Interviewer: What is the target?

Designer: A barnase inhibitor from Gammaproteobacteria, possibly just one domain of the protein.

Interviewer: Its sequence is: MKHLGLDLRPGIVRLEDPLDADAVVERLAAAGFCAVRVDRAPVFDRETLMHALYQALQLPAWFGFNLDALADALAALEAINGRRWVLVFQDFTVLEDSDPELAETFCEIVDEACALPKAGLVAAVLLAGRT

The starting design, a 75-residue minibinder, is: SPLNSEEKKRLVDRLMKEAWREIMARIDLTPENFGKAEDFYDELADYLLENVDEMSEKDIREKVREEAEEFLKSI

A model of the two together, with the target as the first chain:
Amino acid sequence: MKHLGLDLRPGIVRLEDPLDADAVVERLAAAGFCAVRVDRAPVFDRETLMHALYQALQLPAWFGFNLDALADALAALEAINGRRWVLVFQDFTVLEDSDPELAETFCEIVDEACALPKAGLVAAVLLAGRT
Amino acid sequence: SPLNSEEKKRLVDRLMKEAWREIMARIDLTPENFGKAEDFYDELADYLLENVDEMSEKDIREKVREEAEEFLKSI
Repeated sequence: MKHLGLDLRPGIVRLEDPLDADAVVERLAAAGFCAVRVDRAPVFDRETLMHALYQALQLPAWFGFNLDALADALAALEAINGRRWVLVFQDFTVLEDSDPELAETFCEIVDEACALPKAGLVAAVLLAGRT
Repeated sequence: SPLNSEEKKRLVDRLMKEAWREIMARIDLTPENFGKAEDFYDELADYLLENVDEMSEKDIREKVREEAEEFLKSI
């Protein structure tokens, strides 16, 4: 993929090129999305995933820090100023290697949220890391 | 033999991930402290990558250890 904003599709988007997540966020923002980098530091388990999403999406204080609460929160995300949300991970393999079942469940939750008729969440872009 | 630039960048990535796991194992995990840890990680990683060519492997290892220890004392 050479032009990230042009090939974006709903749900989980895996990009194999060694791209910098901050550059991807900038390009998505220029294309009109509300893009956020989730793994500013490594996400490797339930707690780091939930806290990273809490910070990146500015989730409300009632957020329960569990998968059911996450599913509800992502399903209730709303567009900001007509922009729809895109999550960006610099290195999702960290979570896949550390907790593969959680990684799979997270991807399912994202796909379900992105499929809703009025989805505020468009996609999660999973980069291959910068190695 | 001395590491080249690419090898040093991979060392930075590995050491930063190890320090992060150690911090997460020891931190009083609140949203506020997590955000501070994220800021710490970003800033140190950026610093190391910007200066990697001017640092030896020993310098990189020492800098990561020292900064992570200092961060944990600060919270």

Where do they meet?

Designer: Mainly along the target's loop from R40 to F44 and its helical stretch from E47 to Q55. The binder faces these with its first two helices and their connecting loop. All the structures and binding effects here are computed, not measured in a laboratory.

Interviewer: Starting on the binder's second helix, does P31->F favour or disfavour binding?

Designer: It is predicted to disfavour it strongly. P31 rests against the target's H51 and Y54, and its backbone hydrogen-bonds to Q55. With phenylalanine, the binder cannot be placed reliably. The large ring may not fit where the compact proline does.

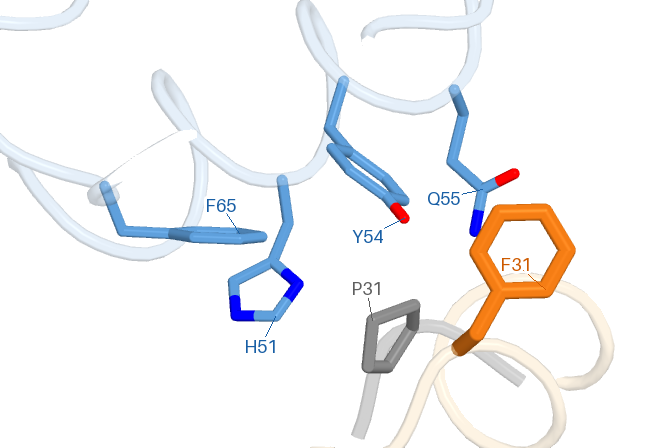
P31->F overlaid on the earlier pose near target H51, Y54, Q55 and F65, with the old side chain gray, the new one orange and target residues blue. Throughout, dashed lines are the polar contacts of just the one model drawn; the discussion ignores those that don't recur across predictions.

Interviewer: Any binding penalty from M24->N, in the first helix?

Designer: None; it's a large predicted bonus, making this the best design so far. Methionine lies against the target's F44 and T48, whereas asparagine only grazes them. Salt bridges from binder K17 to target D91 and from binder E38 to target R40 also disappear, so the contacts don't explain the gain.

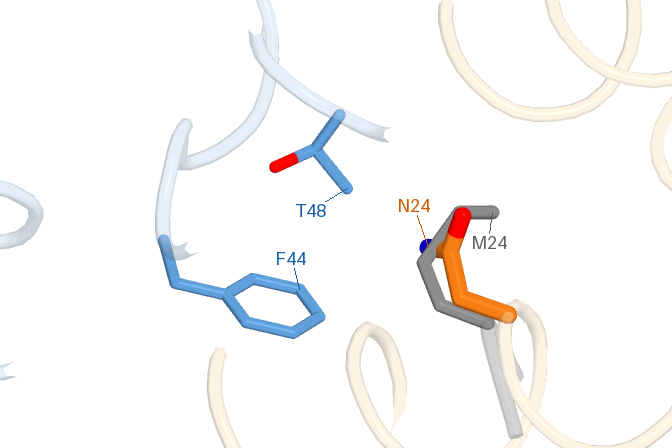
M24->N beside target F44 and T48.

Interviewer: Does P31->M leave binding better or worse?

Designer: Much worse, in the prediction. Proline here touches the target's H51, Y54 and F65, while the methionine variant finds no dependable pose. Being hydrophobic is apparently not enough to suit this aromatic patch.

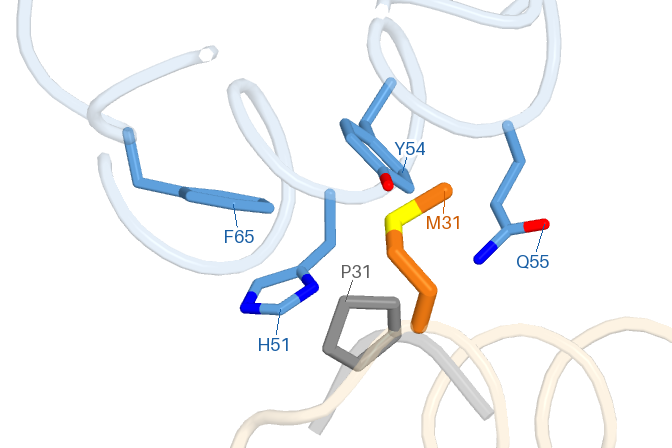
P31->M overlaid on the earlier pose near target H51, Y54, Q55 and F65.

Interviewer: Which binds more tightly, the D42->E variant or the best design so far?

Designer: The variant is predicted to, and it carries forward. Both acids form a salt bridge from the second helix to the target's R40, but glutamate also lies against the arginine. Binder E38 regains its bridge to R40 and nestles against it too. The extra methylene probably gives a more comfortable reach.

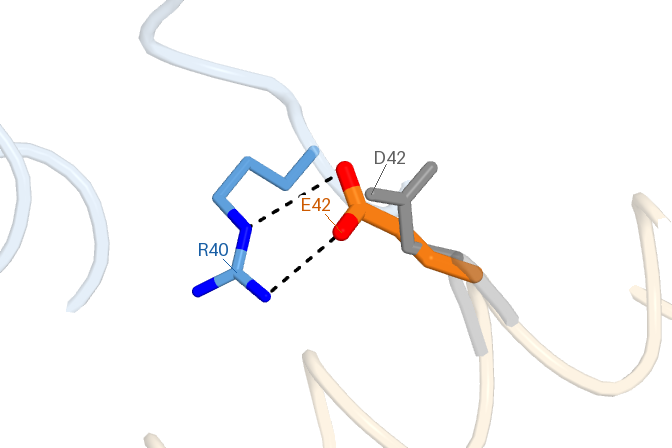
D42->E beside target R40.

Interviewer: Does the binder bind better with F34->L?

Designer: No, modelled binding is far worse. F34, in the second helix, covers the target's T48, H51 and A52. With leucine, the binder adopts a different pose, putting that residue against target R84 and V122. The broad ring seems to anchor the original arrangement.

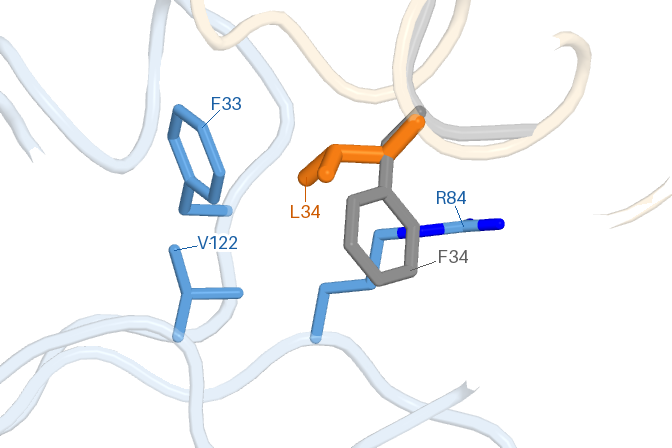
F34->L near target F33, R84 and V122, with the old binder overlaid on the new pose.

Interviewer: Does the E42->K variant lose or gain affinity?

Designer: It loses a great deal of predicted affinity. The salt bridge to target R40 goes, lysine finds no lasting partner, and the binder shifts. This lysine apparently offers nothing to replace glutamate's hold on the arginine.

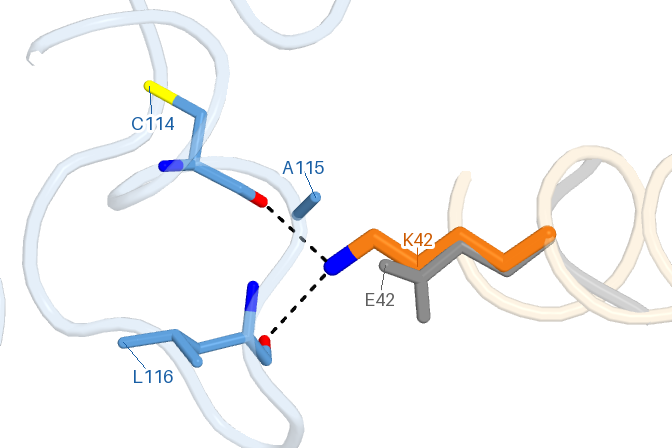
E42->K with target C114, A115 and L116, the old binder overlaid on the new pose.

Interviewer: Is Y41->D favourable or unfavourable?

Designer: Very unfavourable, by prediction. The binder's Y41, in the second helix, sits against the target's A41 and P42. With aspartate, no trustworthy pose emerges. A short, charged group is probably a poor substitute for a ring over those nonpolar residues.

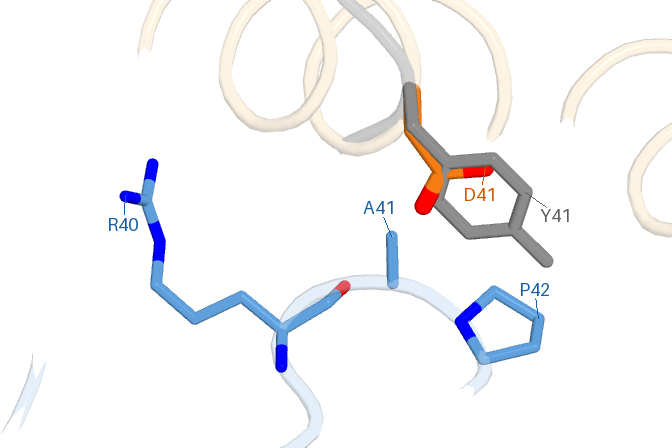
Y41->D overlaid on the earlier pose near target R40, A41 and P42.

Interviewer: Is there a penalty for N24->I?

Designer: No, a predicted bonus, and this becomes the best design so far. Isoleucine settles against the target's F44 and T48, which asparagine only brushes. Binder F34 also reaches target Q55, though binder K17 leaves target P42. Methionine touches F44 and T48 too, so isoleucine's compact, branched shape may matter more than contact alone.

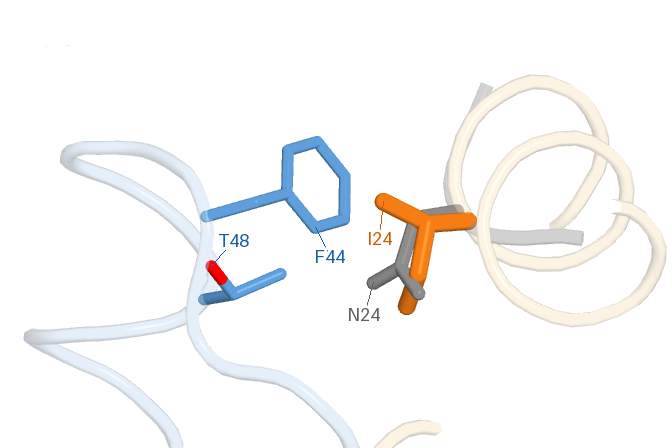
N24->I beside target F44 and T48.

Interviewer: Is binding better or worse with F34->Q?

Designer: Computed binding is much worse. Glutamine hydrogen-bonds to the target's H51 and still touches Q55, but gives up T48 and A52. The binder shifts: its W20 and I24 leave target F44, and W20 loses its hydrogen bond to the target's P42 backbone. New contacts from binder K17 and R21 evidently don't compensate.

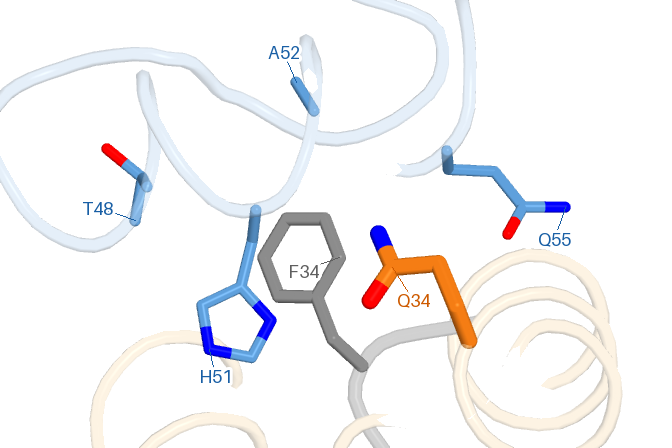
F34->Q among target T48, H51, A52 and Q55.

Interviewer: Compare P31->K with the best design so far. Which binds more tightly?

Designer: Neither; their predictions look equivalent, so proline stays. Lysine loses the target's H51 but lies along Y54 and F65, hydrogen-bonds to Y54 and keeps the backbone bond to Q55. Binder F34 slips off Q55. The polar tip may explain why lysine is tolerated where methionine and phenylalanine are not.

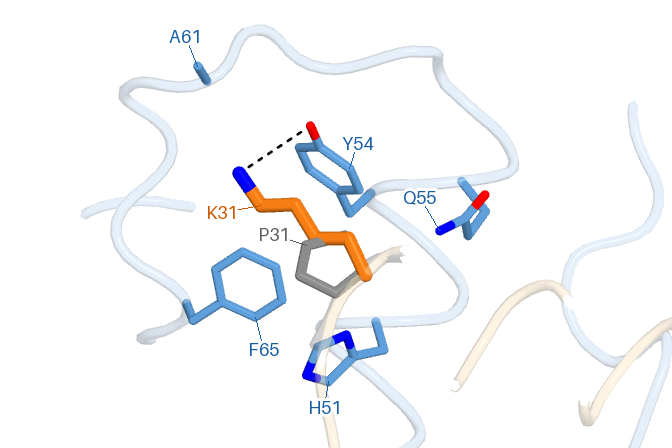
P31->K near target H51, Y54, Q55, A61 and F65.

Interviewer: Does I24->M + D46->Q improve binding?

Designer: No, it is predicted to be worse. Methionine touches the target's F44 and T48 just as isoleucine does, and binder position 46, in the second helix, makes no consistent contact either way. The result fits methionine's earlier showing, but the paired edits can't be separated.

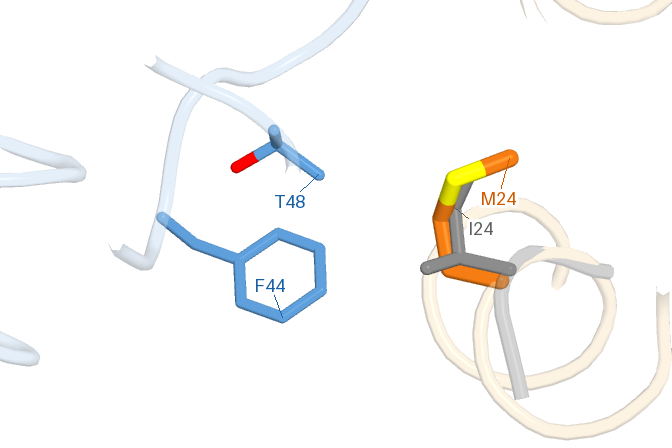
I24->M beside target F44 and T48.

Interviewer: Is affinity lost or gained with E38->Q + A45->F?

Designer: Predicted affinity rises, and both edits enter the best design so far. Both are in the second helix. Glutamine stays against the target's R40 without the salt bridge, while phenylalanine skims target R130, where alanine has no regular partner. That bridge looks dispensable in this combination, but neither edit can be credited alone.

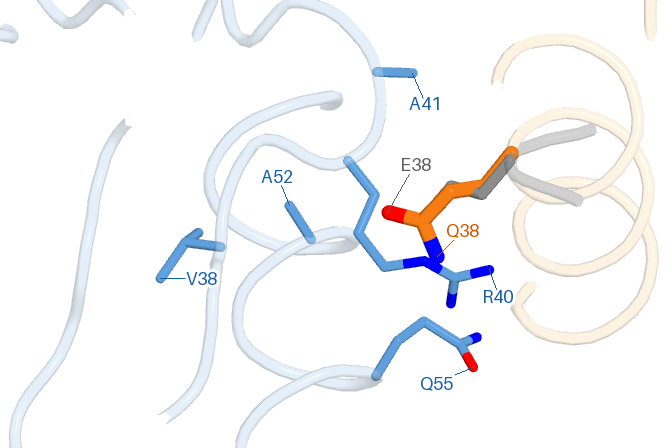
E38->Q near target V38, R40, A41, A52 and Q55.

Interviewer: Does L29->N, in the binder's loop, favour binding or disfavour it?

Designer: The prediction disfavours it heavily. Leucine leans on the target's E47 and H51. Asparagine instead hydrogen-bonds to H51 and touches F65, with a backbone bond to Y54. Meanwhile, binder W20 loses target F44 and its bond to P42, and binder K17 trades target D91 for P42 and F44. The polar contacts seem to come at the cost of the first helix's seating.

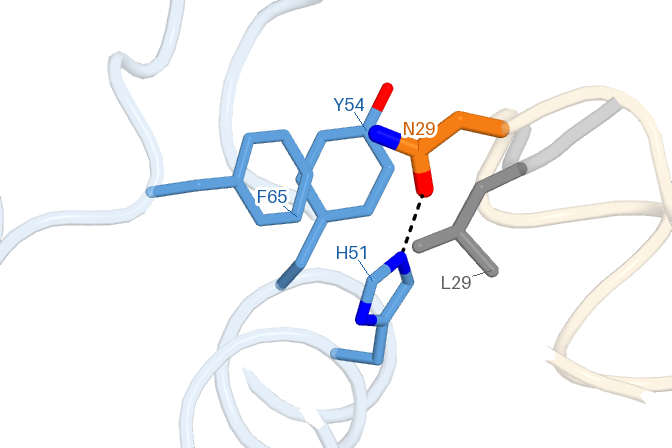
L29->N near target H51, Y54 and F65, with the old binder overlaid on the new pose.

Interviewer: Any penalty from G35->N, in the second helix?

Designer: None is predicted, and no bonus either, so glycine stays. Asparagine rests on the target's Q55, which glycine scarcely reaches, but binder F34 loses its own contact with Q55. The exchange may simply cancel out.

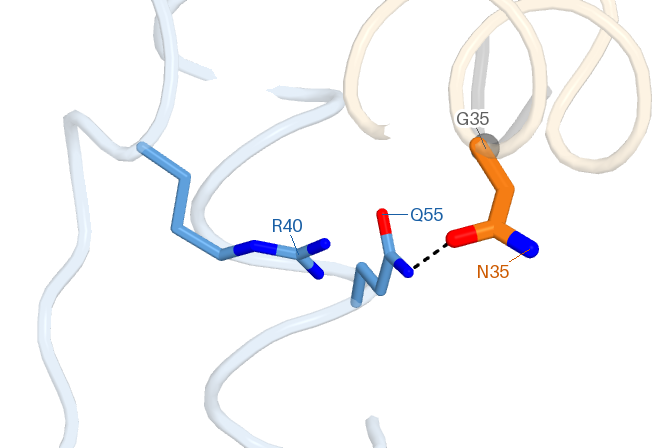
G35->N near target R40 and Q55.

Interviewer: Does W20->Y + E42->D leave binding better or worse?

Designer: Far worse, as modelled. In the first helix, tyrosine still covers the target's A41, P42 and F44, but lacks tryptophan's hydrogen bond to the P42 backbone. Aspartate keeps the salt bridge to target R40, yet neither it nor binder Q38 lies against that arginine now. Either edit could contribute, and aspartate has already compared poorly with glutamate.

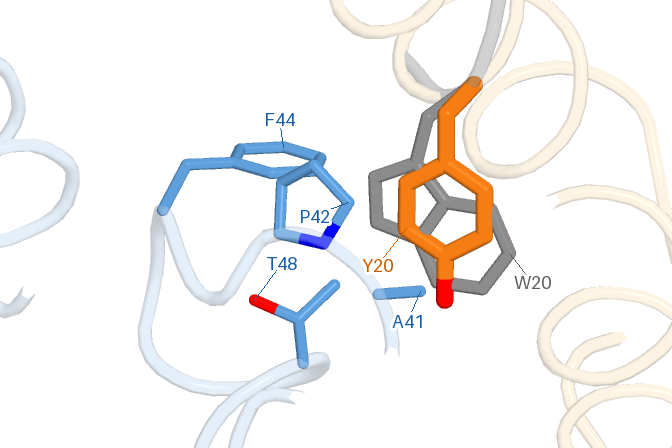
W20->Y near target A41, P42, F44 and T48.

Interviewer: Which holds the target more tightly, Q38->Y + Y41->S or the best design so far?

Designer: The best design so far, by a wide predicted margin. The new tyrosine touches the target's R40, A41, A52 and Q55 and hydrogen-bonds to its V38 backbone. Serine, however, loses target P42 and hardly reaches A41, and binder K17 loses its bridge to target D91. I suspect the missing ring at 41, although this variant doesn't isolate it.

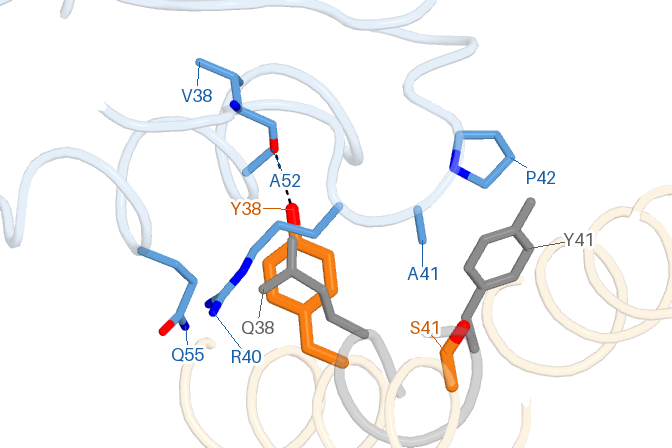
Q38->Y + Y41->S near target V38, R40, A41, P42, A52 and Q55.

Interviewer: Is binding better with L29->I?

Designer: No, it is predicted to be about the same, and leucine stays. Isoleucine keeps the target's H51 but loses E47, and binder F34 leaves target Q55. Set beside asparagine, this suggests that a nonpolar side chain against H51 is what counts.

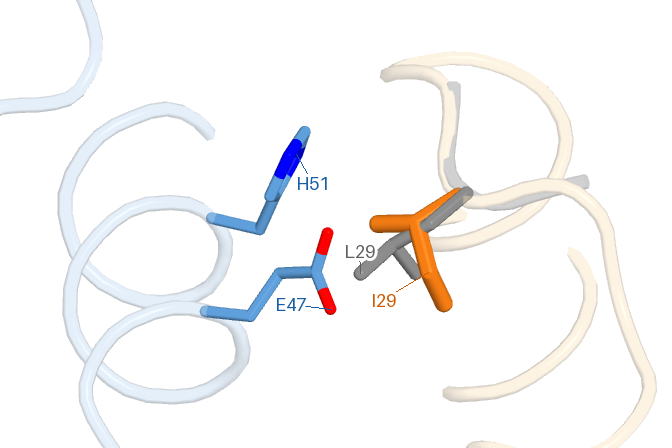
L29->I beside target E47 and H51.

Interviewer: Does L29->E + Y41->R lose or gain affinity?

Designer: It loses heavily in the prediction, with no convincing pose. Glutamate replaces the leucine beside the target's acidic E47, and arginine replaces the ring over target A41 and P42, near R40. Lost nonpolar contact or charge repulsion could be responsible at either position.

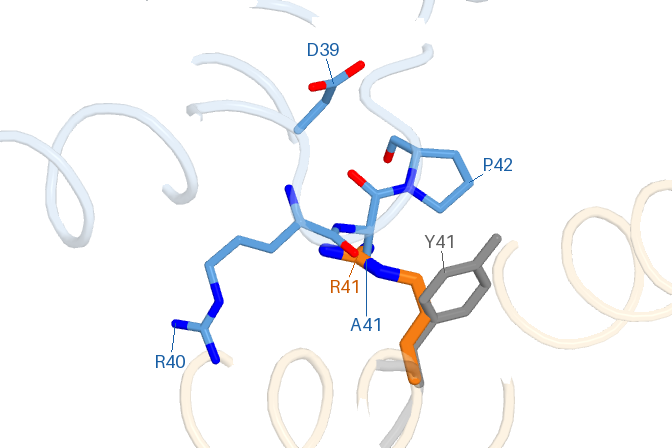
Y41->R overlaid on the earlier pose near target D39, R40, A41 and P42.

Interviewer: Does E42->R favour or disfavour binding?

Designer: It is predicted to do neither, so glutamate stays. Arginine gives up the salt bridge and sits close to the target's like-charged R37, but it still lies against target R40 and hydrogen-bonds to its backbone. Lysine makes neither contact, which may explain the difference. Positive charge alone cannot account for lysine's result.

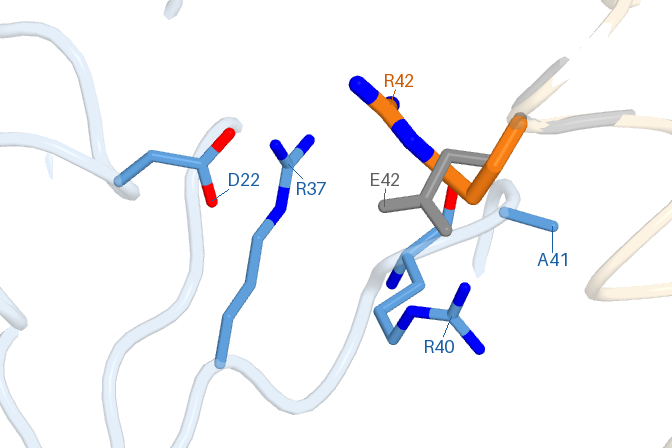
E42->R near target D22, R37, R40 and A41.

Interviewer: Which design is best overall?

Designer: The one carrying M24->I + E38->Q + D42->E + A45->F. Its predicted binding is far better than the starting design's, and its interface is modelled with confidence. Its sequence is: SPLNSEEKKRLVDRLMKEAWREIIARIDLTPENFGKAQDFYEELFDYLLENVDEMSEKDIREKVREEAEEFLKSI

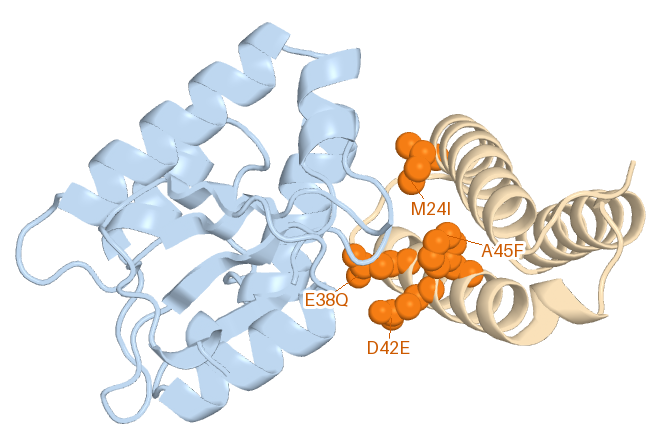
The whole final complex, with the target pale blue, the binder pale orange and side chains that differ from the start as orange spheres.

Interviewer: So what does this target want from a binder?

Designer: The predictions favour aromatic anchors: binder F34 over the target's T48, H51 and A52, Y41 over its A41 and P42, and probably W20, hydrogen-bonded to the P42 backbone, though W20 is never edited alone. Around those, they favour isoleucine at binder position 24 against target F44 and T48, leucine or isoleucine at 29 against H51, and proline or lysine at 31 beside Y54.

The target's R40 is best met by a long side chain at 42 that stays against it, glutamate or arginine, with binder Q38 and D39 alongside. The predictions argue against lysine at 42, methionine at 24, phenylalanine or methionine at 31, asparagine at 29, and giving up the rings at 34 or 41. They don't reward new hydrogen bonds that come with displaced anchors.